Student: What surface does the binder cover on this target, a carboxymuconolactone decarboxylase-like domain-containing protein from Burkholderiales?

Tutor: A patch of helices and loops from both ends of the target chain, met by the second and third helices of a 90-residue minibinder. All structures and binding outcomes here are computed, with nothing measured experimentally.

Student: The target sequence is: MSPRLNYHALAPKSAKALTQLAFTAGATLDKRLKELVNLRVSQINGCAFCIDMHWAELLRMGLEPRQVNALAGWREAHRFFDPKDRAALNWAEAVNAIPHRVPGDADFEELKRHFSEAEIAELTFCVGAIRVWNVLNASFHTPVPETPYVVG

The starting binder is: SDREDFRRILRALREVRRYLRAYEDGDLDFDEAFDLLYDLFAFGFDQLVYRDDVSPRNRRALNVLLRAINHFFRNPDDDFDDSYDEIDRV

A model of the two together, with the target as the first chain:
């Protein structure tokens, strides 16, 4: 499938601002957790480029392939995802479900058991940022490259 | 051609080195360095992701380019000696 548009080239100011947000949002959060959220949201939104990139990054960070493979089933995978992970993943899924539903008070109270208010704001920005990437890459058919995009 | 593409990548690598050095030296602030490095990032991203005919040598050079720029994006307060070494080996 051919890409529709290279938005980095055609809308560079917007792509630059998004890139800066993506690296700023959640910089104080655990990097492993941020990448799990990135991958999970990307799986739900069906963004193949984003799935490939964040999957590869989690493996590069040293997570076991079994753990990363189980992410879509995190609600049942207590072996791999502790209560803090599960609160963040639940929040990320609820935020990503807008406009079909919004996160409820119970979701927010559970999140507060594990995160400060500042961390919750940062986590929510992370979900927003990955969702924007998912929109762009899925809408414009960004190809999955021959080798995974290198983050570092 | 593959050779011409390699020359373009080498030019981009030299610019990354120059901008990172200028940032470390205080000649560029963060926003200025970010703007300049982003243009080189966009070039590298286009070559690596949107093309399917990139030689292994050019791919390795593009990966060095993107790693150096991503190092700045993630940790602008680091020194970049490892990035300079990687660039110089290309």
């Amino acid at each position: 499938m051919s890409p529709r548009l290279n938005y980095h080239a055609l809308a560079p100011k917007s792509a630059k601002a998004l890139t800066q947000l993506a690296f700023t949002a959640g910089a104080t959060l655990d990097k492993r957790l941020k990448e799990l959220v990135n991958l999970r949201v990307s799986q739900i939104n069906g963004c193949a480029f984003c799935i490939d990139m964040h999957w590869a990054e989690l493996l590069r960070m040293g997570l076991e392939p079994r753990q990363v493979n189980a992410l879509a089933g995190w609600r049942e995978a207590h072996r791999f995802f502790d209560p803090k992970d599960r609160a963040a993943l639940n929040w990320a899924e609820a935020v990503n479900a807008i406009p079909h539903r919004v996160p409820g008070d119970a979701d927010f109270e559970e999140l507060k058991r594990h995160f400060s208010e500042a961390e919750i704001a940062e986590l929510t920005f992370c979900v927003g940022a990955i969702r924007v990437w998912n929109v762009l890459n899925a809408s414009f058919h960004t190809p999955v490259p021959e080798t995974p995009y290198v983050v570092g | 051609s593959d050779r011409e593409d390699f020359r373009r990548i080498l030019r981009a690598l030299r610019e990354v080195r120059r901008y990172l050095r200028a940032y470390e030296d205080g000649d560029l602030d963060f926003d200025e360095a970010f703007d300049l490095l982003y243009d080189l990032f966009a070039f590298g991203f286009d070559q690596l992701v949107y093309r399917d005919d990139v030689s292994p040598r050019n791919r390795r050079a593009l990966n060095v380019l993107l790693r150096a720029i991503n190092h700045f994006f993630r940790n602008p307060d680091d020194d970049f000696d490892d990035s300079y070494d990687e660039i110089d080996r290309v």

In the first round, what do the binder substitutions F30Y and Y50F do?

Tutor: Predicted binding is about unchanged, so neither is kept. Either ring at position 30 only grazes target Q20. F50 retains tyrosine's packing against target P3, N6 and P143 and adds T142, suggesting that the hydroxyl is dispensable.

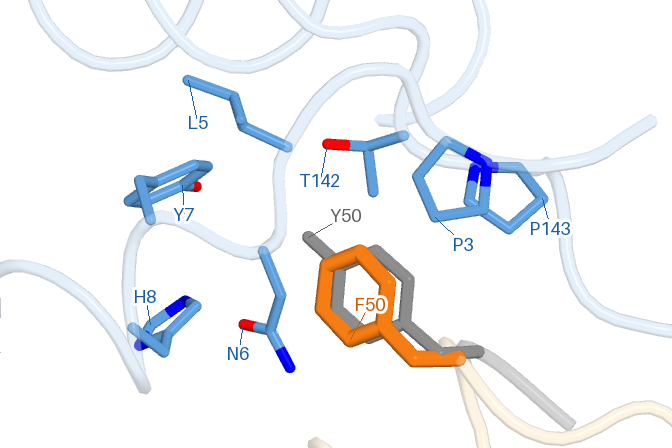
Y50F, with the old side chain gray, the new one orange, and target residues including P3, N6 and P143 blue. Here and below, any dashes link polar atoms that lie close in one sampled model; the text goes by what most predictions agree on, which may be fewer bonds.

Student: What about R67V?

Tutor: Computed binding holds level, and arginine stays. On helix 3, R67 brushes target V150, whereas valine rests against G152 without evident benefit.

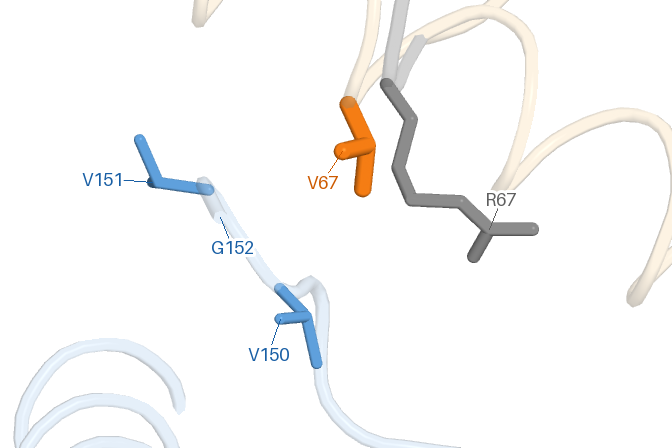
R67V beside target V150, V151 and G152.

Student: And F41Y with F73M?

Tutor: The pair makes little predicted difference and is dropped. Position 41 trades packing on target Y149 for a hydrogen bond to it. Methionine at 73 keeps target F23 but loses T19, while binder Y38 shifts its hydrogen bond from target H8 to the K16 backbone. Gains and losses may cancel.

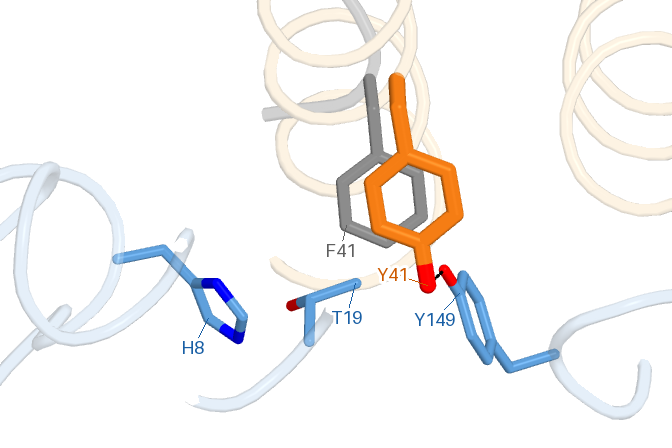
F41Y with target H8, T19 and Y149.

Student: How do Y38A and V49F fare?

Tutor: They give a poorer predicted binder and are discarded. Alanine keeps only target K16, losing tyrosine's hydrogen bond to H8 and packing on A15 and T19. The binder's new phenylalanine adds target P145 and Y149, but binder F45 loses Y149 and binder Y50 loses P143. Either removing one ring or crowding in another could be responsible.

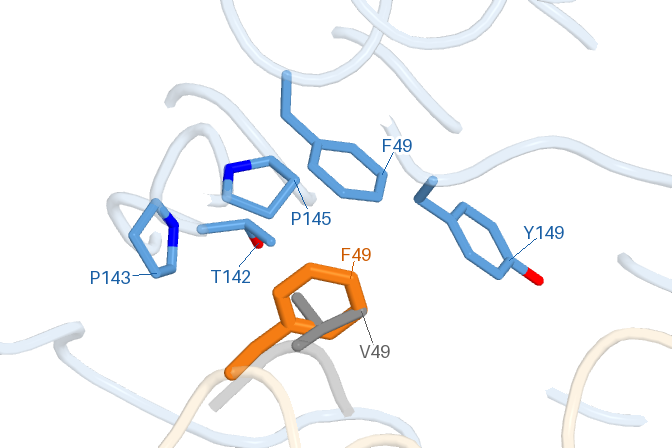
Binder V49F among target F49, P143, P145 and Y149.

Student: What happens with Y50Q?

Tutor: Computed binding goes down sharply, so tyrosine remains. Glutamine still touches target N6 but loses P3 and P143, and binder V49 also loses P143. Since phenylalanine is tolerated here, these prolines probably favor an aromatic face over a flexible polar chain.

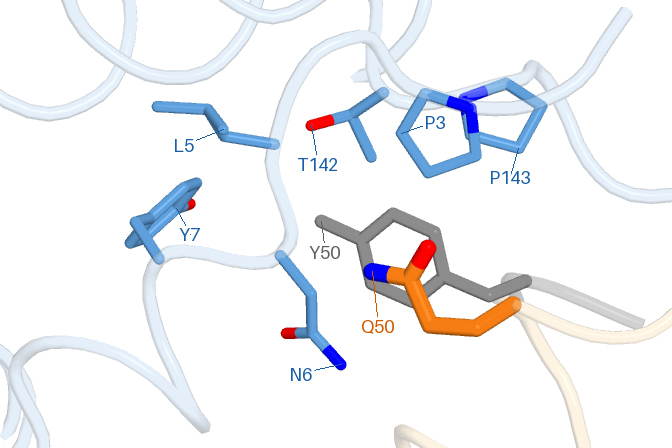
Y50Q near target P3, N6 and P143.

Student: What of Y38W, D46Q, V49Q and F73R together?

Tutor: This is a far poorer predicted binder and is set aside. The original residues hydrogen-bond to target H8 and N6 and cover nonpolar groups including target F23, F49 and P143. The variant cannot be placed reliably on the target, so contacts cannot explain the decline.

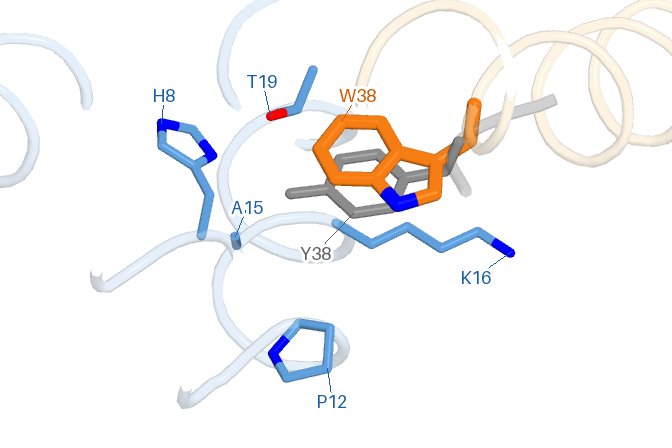
Y38W with target H8, A15, K16 and T19.

Student: And R59N?

Tutor: Predicted binding scarcely moves, leaving the starting sequence as the best design so far. Arginine's packing and salt bridge with target E146 give way to a hydrogen bond with T147, so that charge pair seems replaceable.

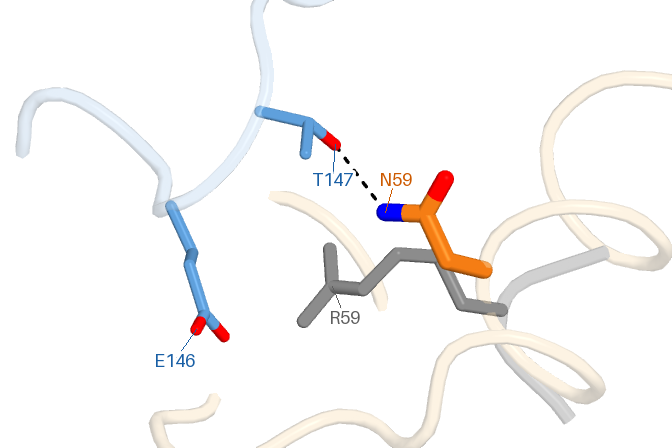
R59N beside target E146 and T147.

Student: What does L48F do?

Tutor: It is predicted to improve binding and is carried forward. Leucine on helix 2 hardly reaches target P145, while phenylalanine lies against both P145 and Y149. Its broad, flat ring probably fits the proline and tyrosine rings of this loop better.

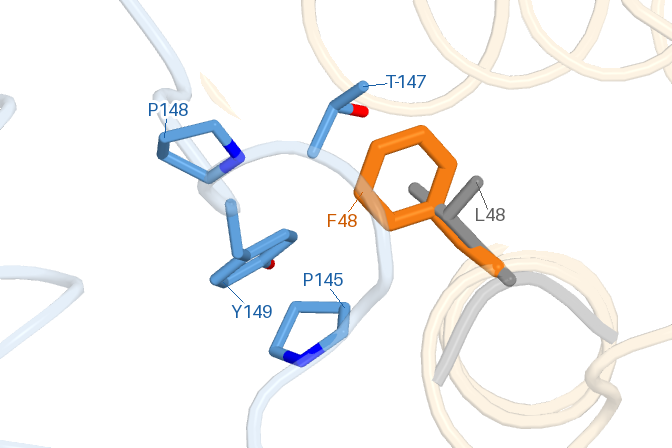
L48F with target P145, T147, P148 and Y149.

Student: How about adding E4R, I9V, F48Y and F73M?

Tutor: Computed binding roughly matches the best design so far, and none is adopted. Positions 4 and 9, on helix 1, make no lasting target contact. Y48 preserves the ring packing and adds hydrogen bonds to the target backbone at T147 and P148, while M73, like phenylalanine, touches target T19 and F23. The new bonds may only repay the cost of displacing water.

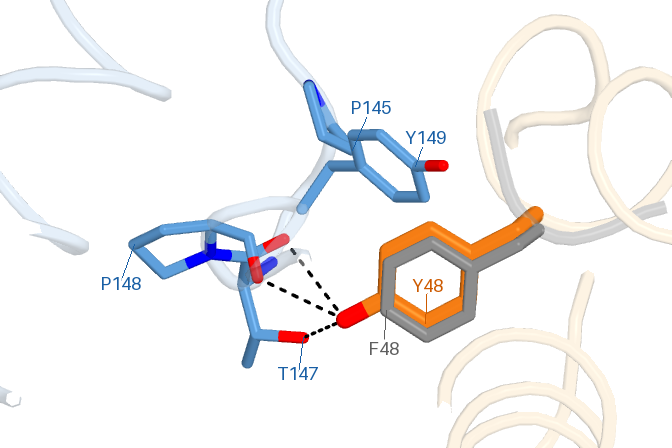
F48Y alongside target P145, T147, P148 and Y149.

Student: And D39W?

Tutor: The prediction is essentially unchanged, so aspartate stays. It has no stable target partner, whereas tryptophan reaches target P12, a contact perhaps too peripheral to matter.

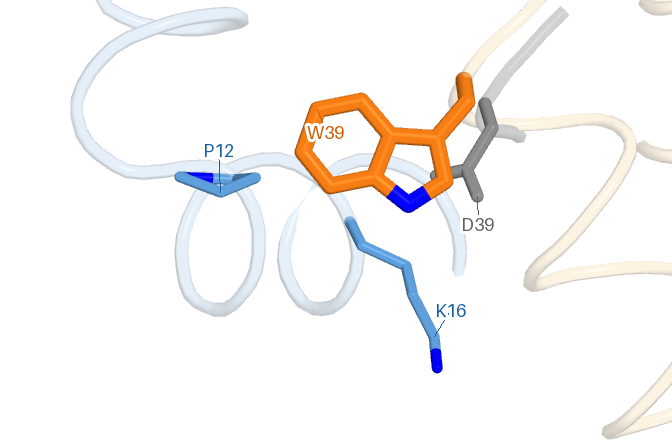
D39W near target P12 and K16.

Student: What comes of N63R and N75D?

Tutor: Computed binding goes up, and both are kept. Asparagine at 63 only skims target V150; the longer arginine hydrogen-bonds to target T147 and the P148 backbone. Binder R59 also gains a bond to the T147 backbone. Loop position 75 has no persistent target contact either way, making R63 the likelier contributor, though it is not tested alone.

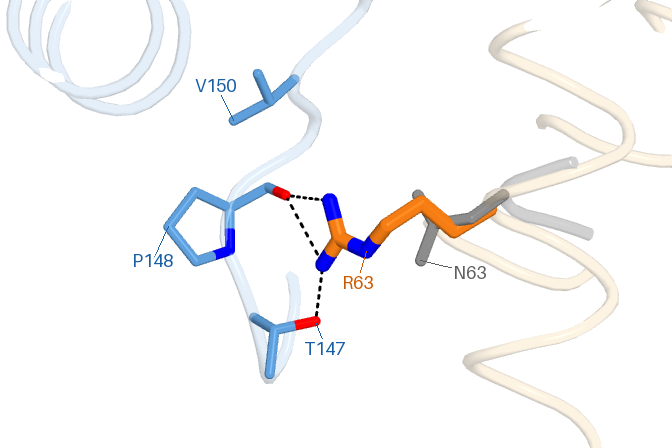
N63R with target T147, P148 and V150.

Student: What about D39A, F45N, R59H and R74E?

Tutor: Together they are predicted to impair binding, and all are dropped. Binder F45 nestles against target H8, F49 and Y149, whereas asparagine offers just a hydrogen bond to Y149. A39 loses a glancing contact with target K16, and H59 keeps target T147 but loses E146. E74 stays on target F23 and adds a salt bridge to K31. Losing the ring at 45 plausibly outweighs that gain, but the effects cannot be separated.

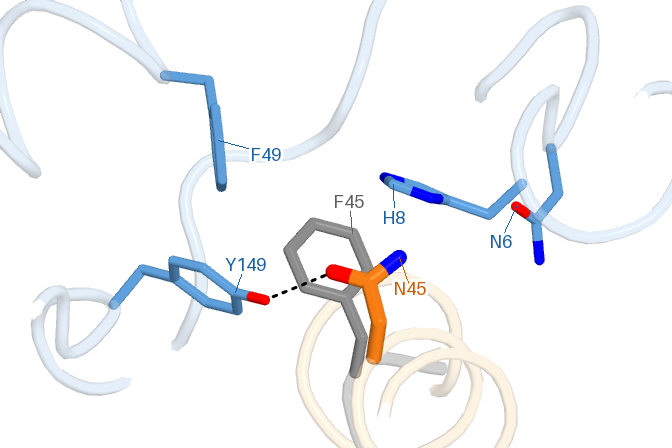
F45N among target N6, H8, F49 and Y149.

Student: And F34W with F43W?

Tutor: The result is a better predicted binder, now the best design so far. W34 meets the same target residues as phenylalanine, K16, T19 and Q20, perhaps covering them more fully. Neither residue at 43 steadily touches the target. Elsewhere, binder Y38 switches its hydrogen bond from target H8 to the K16 backbone, and binder Y50 picks up H8. These contacts do not settle which substitution helps.

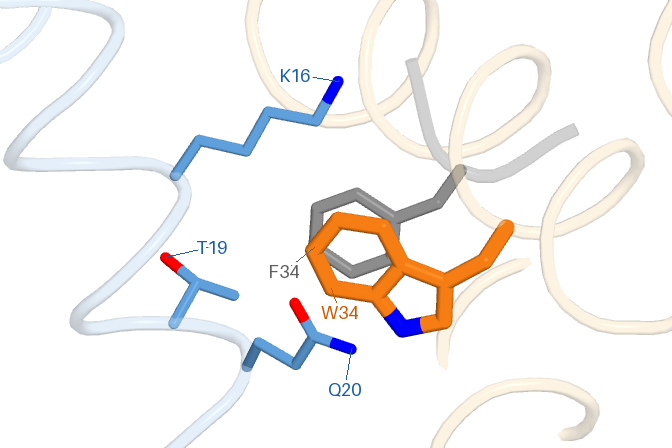
F34W beside target K16, T19 and Q20.

Student: How do R3E, R8E, F41K and E86D fare?

Tutor: They are predicted to improve binding, and all carry forward. Phenylalanine at 41 by now only grazes target T19 and Y149. Lysine packs against T19 and hydrogen-bonds to Y149, which may suit its long carbon chain and polar tip. Binder R59 also regains its salt bridge to target E146. Binder positions 3, 8 and 86 lack steady target contacts, though they could act through overall charge or helix stability.

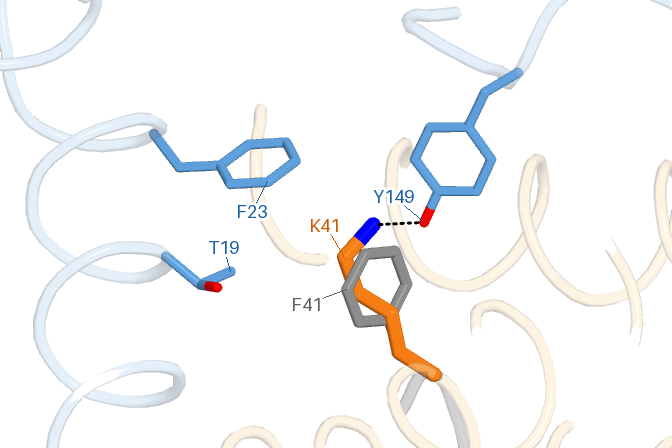
F41K with target T19, F23 and Y149.

Student: What happens with Y38Q, K41M, F48K and N70F?

Tutor: Computed binding goes down steeply, and none is kept. Q38 loses the hydrogen bond to the target K16 backbone, and M41 leaves target T19 and Y149 for H8. K48 bonds to the target loop's backbone but gives up packing on P145, T147 and P148. F70 exchanges hydrogen bonds to the backbone of target V150 and V151 for wider packing. The lost rings and hydrogen bonds may all contribute.

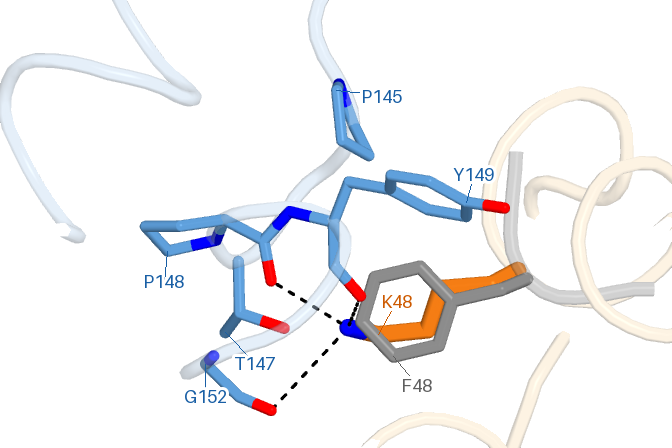
F48K near target P145, P148, Y149 and G152.

Student: Which design is best overall?

Tutor: The one from round 14, a far better predicted binder than the start. It carries R3E, R8E, F34W, F41K, F43W, L48F, N63R, N75D and E86D.

Its sequence is: SDEEDFREILRALREVRRYLRAYEDGDLDFDEAWDLLYDLKAWGFDQFVYRDDVSPRNRRALRVLLRAINHFFRDPDDDFDDSYDDIDRV

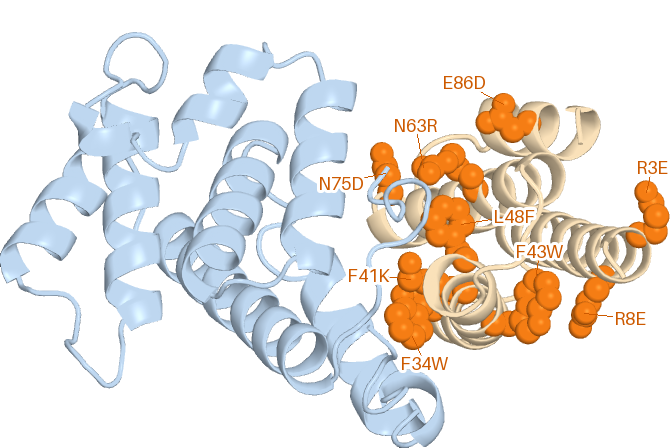
The final complex, with the target pale blue, the binder pale orange, and side chains that differ from the start as orange spheres.

Student: So what does this target want from a binder?

Tutor: The predictions favor an aromatic face on helix 2. Single substitutions support rings at 48, against target P145 and Y149, and at 50, against target P3 and P143. Grouped substitutions suggest F45 against target H8, F49 and Y149, with W34 and Y38 over target K16 and T19. They also point to polar side chains that reach the target's C-terminal loop: lysine at 41, arginine at 63 and perhaps asparagine at 70. The predictions disfavor replacing the rings at 38, 45, 48 or 50 with small or flexible polar residues, and show little reward for merely adding a contact at 39 or 67.